A stretch of exposed β-strand poses a particular chemical problem for a binder: its backbone offers hydrogen bonds that water already satisfies, so a partner has to match their geometry while also fitting the mixed polar and nonpolar side chains around them. Such a site, on a DNA-binding response regulator from Streptomyces, was the target for a 64-residue minibinder. Every structure and every effect on binding described here is a model's prediction, presumably a sensible one, and none was measured.

The target sequence: MLGPTSECIRAQTCCLSRWQRRYRENYLERISRLQHAGAMADLSQRDYERMLDIAVAVLESRTPESMWHLVGQEILEVLHATTTIFVDLRWRERTGHTEGWAPEWVGRTPLAELVVRRMEQQHPLFRYTASGQRRPATVDEVCDRVNWLRSDCFHEAYEIYGTTRQMALPLPATGDVIRGFIMGRPGRNFTGRETSLAARLQPLLRSVDIHVREMRRLAGADEGHGEPTDPATKARELGITPRELTVLNLLAQGLTAAAIARRLGISVRTVHAHLNGLYRKLETHDRLSTVLLAEDLGLTLPPAKGAHPRSP

The starting binder: MIYHVTISKYKKLPDGSLEPISADFRNIDVDNEAELERKADELRDFYESVLDPEKYDFEIEFER

Structure prediction before any mutation:
Amino acid sequence: MLGPTSECIRAQTCCLSRWQRRYRENYLERISRLQHAGAMADLSQRDYERMLDIAVAVLESRTPESMWHLVGQEILEVLHATTTIFVDLRWRERTGHTEGWAPEWVGRTPLAELVVRRMEQQHPLFRYTASGQRRPATVDEVCDRVNWLRSDCFHEAYEIYGTTRQMALPLPATGDVIRGFIMGRPGRNFTGRETSLAARLQPLLRSVDIHVREMRRLAGADEGHGEPTDPATKARELGITPRELTVLNLLAQGLTAAAIARRLGISVRTVHAHLNGLYRKLETHDRLSTVLLAEDLGLTLPPAKGAHPRSP
Amino acid sequence: MIYHVTISKYKKLPDGSLEPISADFRNIDVDNEAELERKADELRDFYESVLDPEKYDFEIEFER
Repeated sequence: MLGPTSECIRAQTCCLSRWQRRYRENYLERISRLQHAGAMADLSQRDYERMLDIAVAVLESRTPESMWHLVGQEILEVLHATTTIFVDLRWRERTGHTEGWAPEWVGRTPLAELVVRRMEQQHPLFRYTASGQRRPATVDEVCDRVNWLRSDCFHEAYEIYGTTRQMALPLPATGDVIRGFIMGRPGRNFTGRETSLAARLQPLLRSVDIHVREMRRLAGADEGHGEPTDPATKARELGITPRELTVLNLLAQGLTAAAIARRLGISVRTVHAHLNGLYRKLETHDRLSTVLLAEDLGLTLPPAKGAHPRSP
Repeated sequence: MIYHVTISKYKKLPDGSLEPISADFRNIDVDNEAELERKADELRDFYESVLDPEKYDFEIEFER
């Protein structure tokens, strides 16, 4: 069902009166100008300021757990949620990491027990995130409403936290890893605006996730994940074509699109088409975030020391 | 023997209670109880070294 999203407004060209058609055309022109000003077409000035505040707070933080604490609090406020968990779990092996955020009225149920129980129950948003889906989605979008209300997942969440609605905000991961946020709230469902805002937040949260994992690695807090798969296998899991992987690796070496085009004997337009495919598949919007994510996911050869310098 | 290991982390609140904040999940493969105890000691030592005891506490659980 199409909601009142900007996509719906932009694409809608039929079944309008002459007056409504003229109004919609003016509105679409305004939306197009806002999109040109950045990927922030649905964000208010206040939303933009909140995203900047998150980025600054993370950069000023001294410890990985402080960084996630700040992010968790902001996610609750921005998306009007009362609970959230971050999960980075290898499903079949039961290895990984999770963090939880809730107001002080939330019970003292151990987070680890909760997460294990949701995995055993095959929670619909855990399954959605594990399927490789990247778009934020509410539980009502991925599970029949009646079946959800009958589920143990719903009743336990309601009894413990008072929440009745949930939303997933996936982050990039391989097909056997669940990585992302699952959040809950009482009362009304998350709106189309809130899911769109979650989609706008994904690049920031992805960058924070990469940063936190690097900080933990440097601090010696070893993760339970084994040796990474080779780049070609990782690329296949993410739907990245061999040509896109080649372009990605040349991009990571610092070559411009023109240099890549000359190297591969293809047009610059063709290189940009591959880059757009990579951006879509990795859900990034610029070269730096794409290269950093690709390196983290094991899609590239490791760069020389200093490719990602850290300031004290 | 493969054990499922859960390391639960807590924030110490002013009233002396503990607030669960995060958990790590991993598996270990050990041959006997002596190896399990040695691994448990190593994990405890590591988390004691990286967590500020004034602010945080942790718990390590092993399950087959």

In the starting model, the binder's second strand paired with the target's strand, I21, A23 and F25 making backbone hydrogen bonds to target G100, T98 and G96, respectively. Binder D24 hydrogen-bonded to target H97, and N27 to the backbone of target E93. Each step made one or more substitutions in the best design so far, called the reference, and was judged against it.

The first step, K11→R in the binder's first strand, ranked better. The lysine had no persistent contact with the target, and the arginine only grazed target H69, with the binder in a shifted pose. So marginal a contact hardly explained the gain, but the variant became the reference.

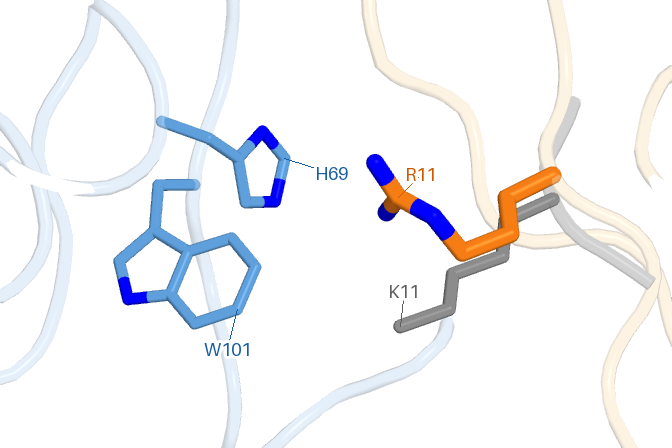
K11→R beside target H69 and W101, with the old side chain in gray, the new one in orange and target residues in blue. Dashes in these pictures mark polar contacts in a single prediction; only those that persist from model to model count as bonds in the text.

With F25→M, in the second strand, predicted binding was weaker. In the reference, the phenylalanine lay against target L89, T95, T98, A112, V115 and V116. Methionine kept the backbone bond to G96, but the pose moved and its packing shrank to T95 and A112. The slimmer, more flexible side chain apparently covered this largely nonpolar patch less well in this setting.

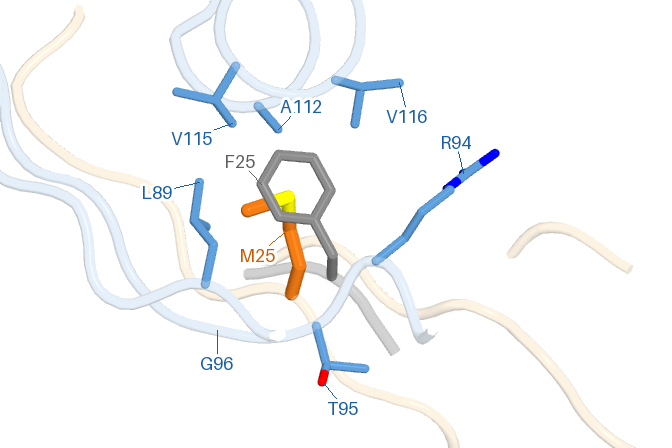
F25→M among target L89, T95, A112, V115 and V116.

K9→L, in the first strand, was strongly disfavored by the calculation, which no longer placed the binder with any confidence. The lysine had made no lasting contact with the target, so the interface offered no explanation. An effect on the binder's own fold or surface was possible.

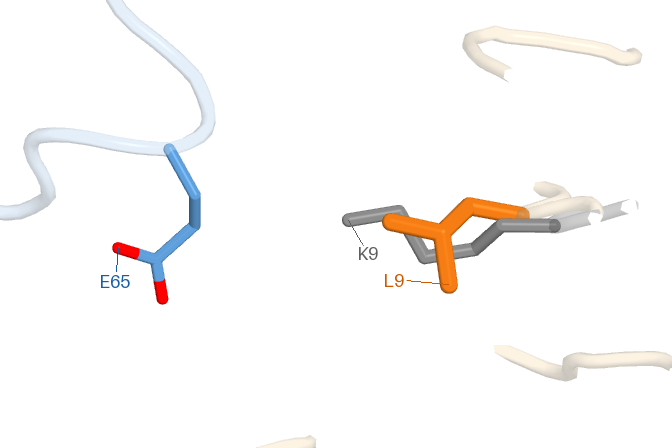
K9→L and target E65.

The combination E19→K + A23→S + D24→L, all in the second strand, ranked far worse and yielded no reliable pose. E19 had been free of steady contacts, but A23 had paired with target T98 and packed on A112, and D24 had hydrogen-bonded to H97. A leucine side chain cannot make that last bond, although the loss could not be assigned to any one substitution.

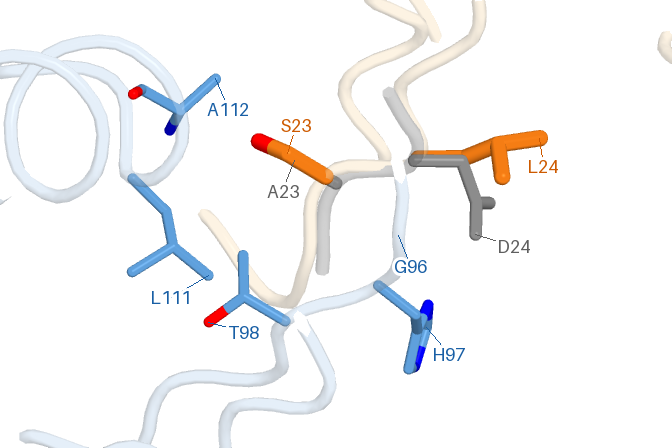
A23→S and D24→L near target H97, T98 and A112, with the two binders superposed.

A23→I was predicted to bind far worse, and the complex lost its defined arrangement. The alanine sat in the middle of the paired strand, its backbone bonded to target H97 and T98 and its methyl group against A112. A bulky, β-branched side chain probably could not fit there without pushing the strands apart.

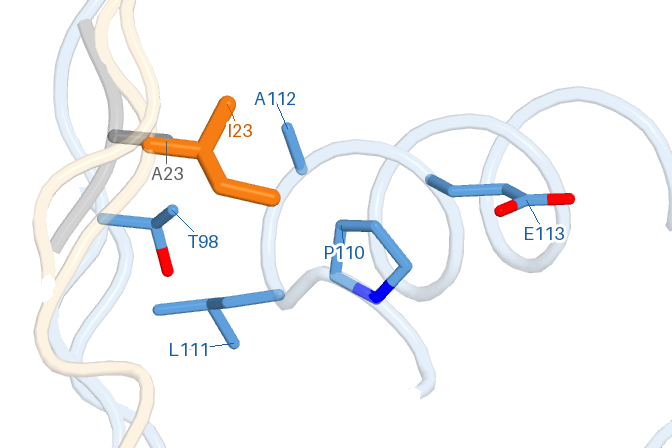
A23→I beside target T98, L111 and A112, with the two binders superposed.

For F25→E, too, predicted binding was much weaker, with no convincing placement of the binder. The substitution put a carboxylate where the aromatic ring had met target L89, A112, V115 and V116. Stripping water from a charge on such a surface is costly, which was the likely cause.

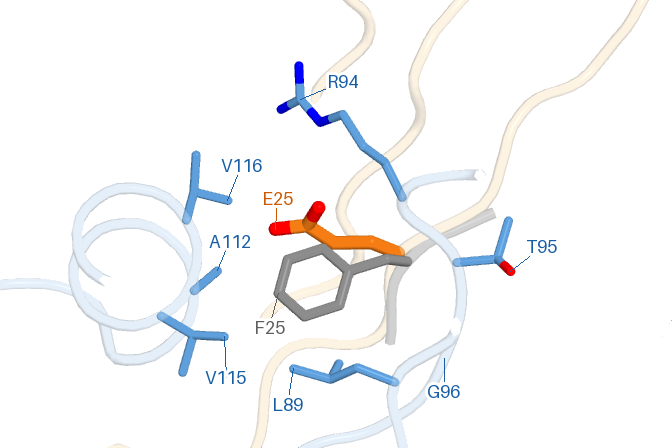
F25→E facing target L89, A112, V115 and V116, with the two binders superposed.

The next step, F25→M + R26→F + N27→F, ranked far below the reference and left the pose uncertain. It changed the end of the second strand, where F25 had covered the nonpolar patch, R26 had brushed target R94 and T95, and N27 had bonded to the backbone of E93. The methionine had already been unfavorable alone, but the parts played by the new phenylalanines could not be separated.

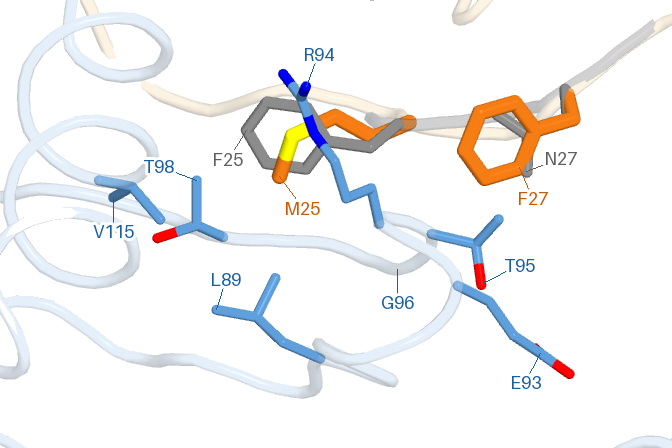
F25→M and N27→F near target L89, E93, R94 and T95, with the two binders superposed.

Taken alone, A23→S was disfavored. Serine preserved the backbone bonds to target H97 and T98 and the packing on A112, and added a hydrogen bond to the A112 backbone. Binder D24 and F25 also gained packing, on H97 and G96. Serine thus fitted where isoleucine had not, but its new bond may not have repaid the cost of burying a hydroxyl group.

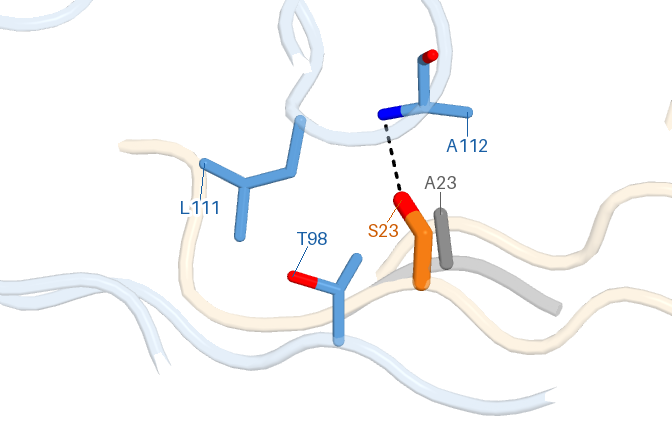
A23→S beside target T98, L111 and A112.

S8→P + S17→T + E19→R was predicted to bind worse. In the first strand, proline gave up the serine's faint contact with target A112. In the second, position 17 stayed clear of the target while the arginine packed on E104, and the shifted pose brought binder P20 against G107 and F25 against G96. Proline lacks the amide hydrogen used in sheet pairing and may have disturbed the binder, but it was not tested alone.

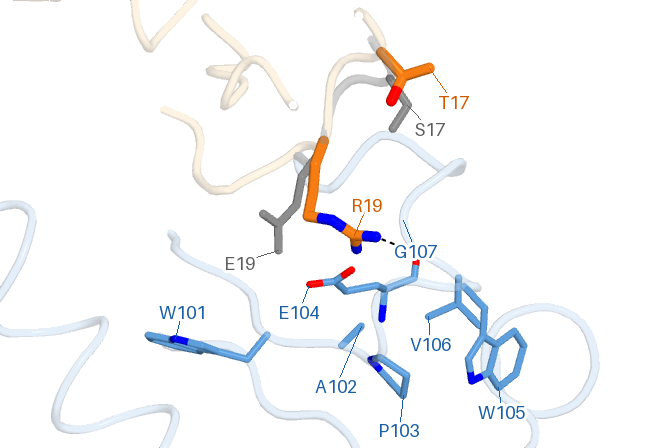
E19→R and S17→T along the target segment from W101 to G107, including E104.

E19→K by itself also ranked worse. Where the glutamate had made no stable contact, the lysine hydrogen-bonded to the backbone of target A102 and packed on E104, again in an altered pose. Reversing a charge beside an acidic loop residue looks attractive on paper, yet no salt bridge appeared, and the added contacts did not account for the decline.

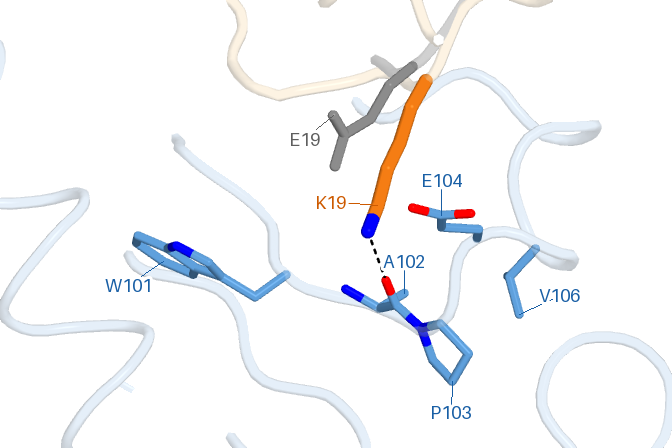
E19→K near target A102, P103 and E104.

Predicted binding weakened with D24→E. The glutamate retained the hydrogen bond to target H97 and also packed against it, but the binder shifted. Since the charge was unchanged, the extra methylene presumably made the same bond harder to form from the paired strand's original position.

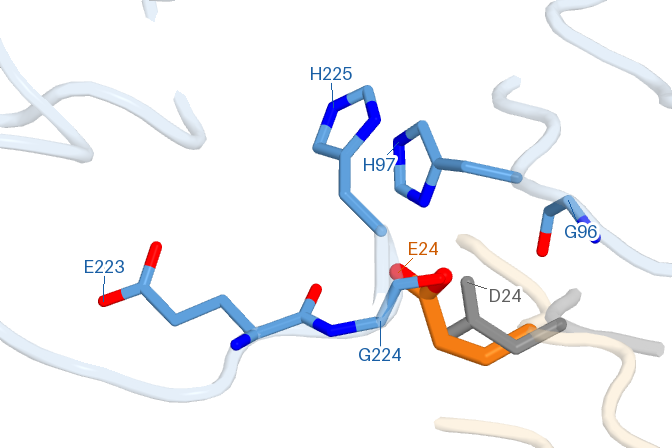
D24→E with target G96 and H97.

The calculation strongly disfavored Y10→D + L18→I + D24→N and found no dependable pose for it. Y10, in the first strand, had only skimmed target P110, and L18, in the second, had no steady contact. D24→N removed the charge from the partner of H97, which may have mattered, but replacing the tyrosine could equally have unsettled the binder's own sheet.

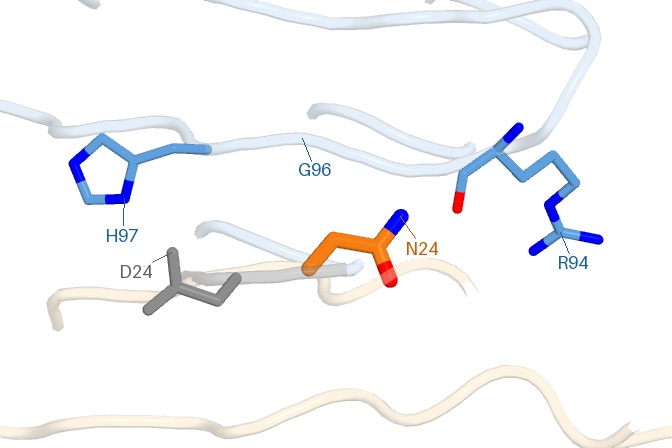
D24→N near target R94, G96 and H97, with the two binders superposed.

H4→R, early in the first strand, ranked worse. The histidine had packed on target R94; the arginine did so too and added hydrogen bonds to the backbones of E93 and R94. As the pose shifted, binder P20 and F25 gained packing, while N27 lost its bond to E93. The arginine may have displaced that interaction, and it also set a positive charge beside R94.

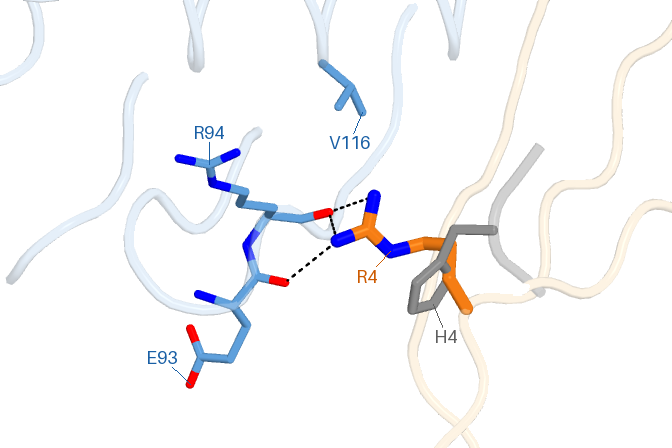
H4→R with target E93, R94 and V116.

With K9→Y + L18→H + A23→T, predicted binding was far weaker and the binder's position was unresolved. Neither K9 nor L18 had engaged the target consistently, whereas A23 had fitted closely against A112. Threonine is β-branched like isoleucine, making it a plausible culprit, but position 9 had also proved sensitive, so the cause remained open.

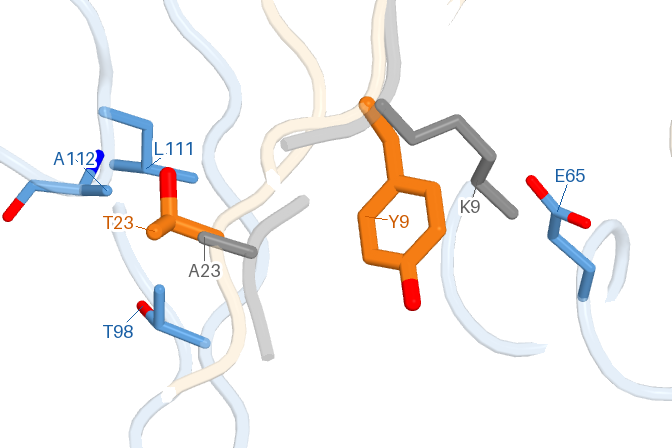
A23→T and K9→Y with target E65, T98, L111 and A112, the two binders superposed.

E19→L was favored by the calculation and became the reference. Unlike the glutamate, the leucine packed on target E104. Binder R11 now formed a salt bridge with that same residue, and the backbone of L18 hydrogen-bonded to target R108. Lysine and arginine at position 19 had also reached E104, in variants that ranked worse, so removing the negative charge seemed insufficient. An uncharged side chain may have let E104 pair with R11 without either repelling it or competing for it.

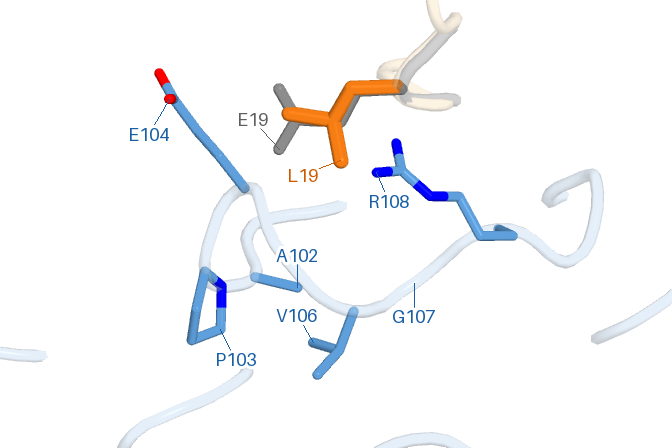
E19→L beside target P103, E104 and R108, with the two binders superposed.

S49→N, in the binder's helix, left the ranking essentially unchanged. The serine had lightly touched target L250 and Q253, while the asparagine found no regular partner. The pose moved and the bond from binder L18 to target R108 was lost, at no evident cost. The reference stayed as it was.

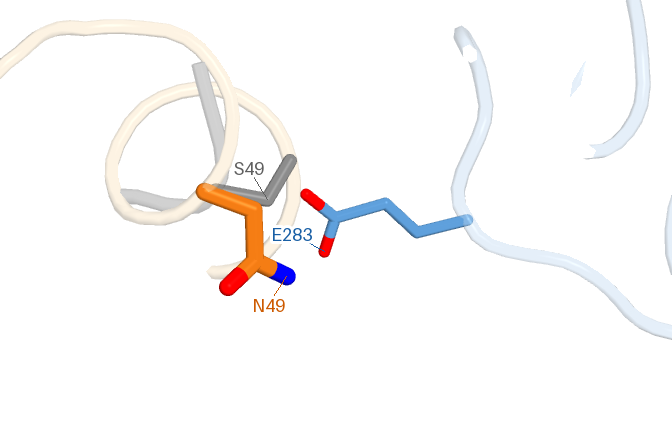
S49→N and target E283, with the two binders superposed.

F25→M + R26→F + S49→N was predicted to bind better and was adopted. Methionine kept the backbone bond to target G96 and the packing on L89 and A112, exchanging contact with T95 and G96 for R94. F26 packed on target D230, whereas the arginine had only brushed R94 and T95. N49 now lay against target T246 and L264, with a backbone hydrogen bond to R263. Elsewhere on the binder's helix, E42 and F46 gained contacts with P242 and T246. Binder H4 bonded to the R94 backbone, and N27 lost its bond to E93.

The gain plausibly came from engaging the target's helices as a second surface, but no single substitution could take the credit. Alone, F25→M had been unfavorable on an earlier reference and S49→N had been neutral. R26→F was never isolated, and had accompanied F25→M in the much poorer variant containing N27→F.

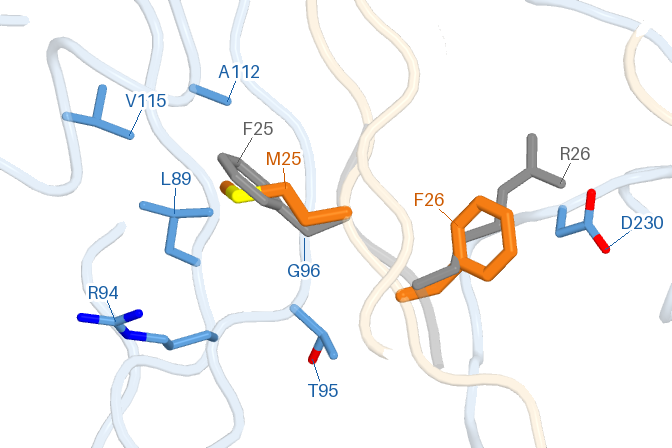
F25→M and R26→F near target L89, R94, A112 and D230, with the two binders superposed.

This design, carrying K11→R + E19→L + F25→M + R26→F + S49→N, was the best overall. It ranked far above the starting binder, and its interface was predicted with confidence.

The final binder: MIYHVTISKYRKLPDGSLLPISADMFNIDVDNEAELERKADELRDFYENVLDPEKYDFEIEFER

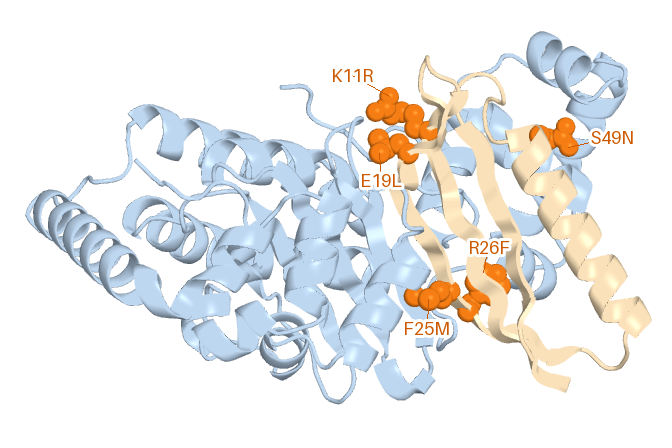
The whole final complex, with the target in pale blue, the binder in pale orange and side chains that differ from the start as orange spheres.

What the predictions favored on this target was, first, backbone pairing of binder positions 21, 23 and 25 with target G100, T98 and G96. Position 23 did best as a small, nonpolar alanine against A112, position 24 as a short aspartate reaching H97, and position 4 as histidine beside R94. Position 25 called for a sizable hydrophobic side chain, with methionine favored only in company with F26 and N49. At the target's loop, the preferred arrangement was an uncharged leucine at 19 and an arginine at 11 to pair with E104. In the best model, binder F46, N49 and V50 also covered the helical surface around T246, and F46, Y47, V50 and L51 met L301, though of these binder positions only 49 was varied.

The calculations argued against bulk or a hydroxyl at 23, a negative charge at 25, a longer acid at 24, a positive charge at 4 or 19, and casual replacement of K9, despite its lack of target contacts. An extra hydrogen bond was no guarantee of stronger predicted binding, and a substitution's value could depend on the others made with it.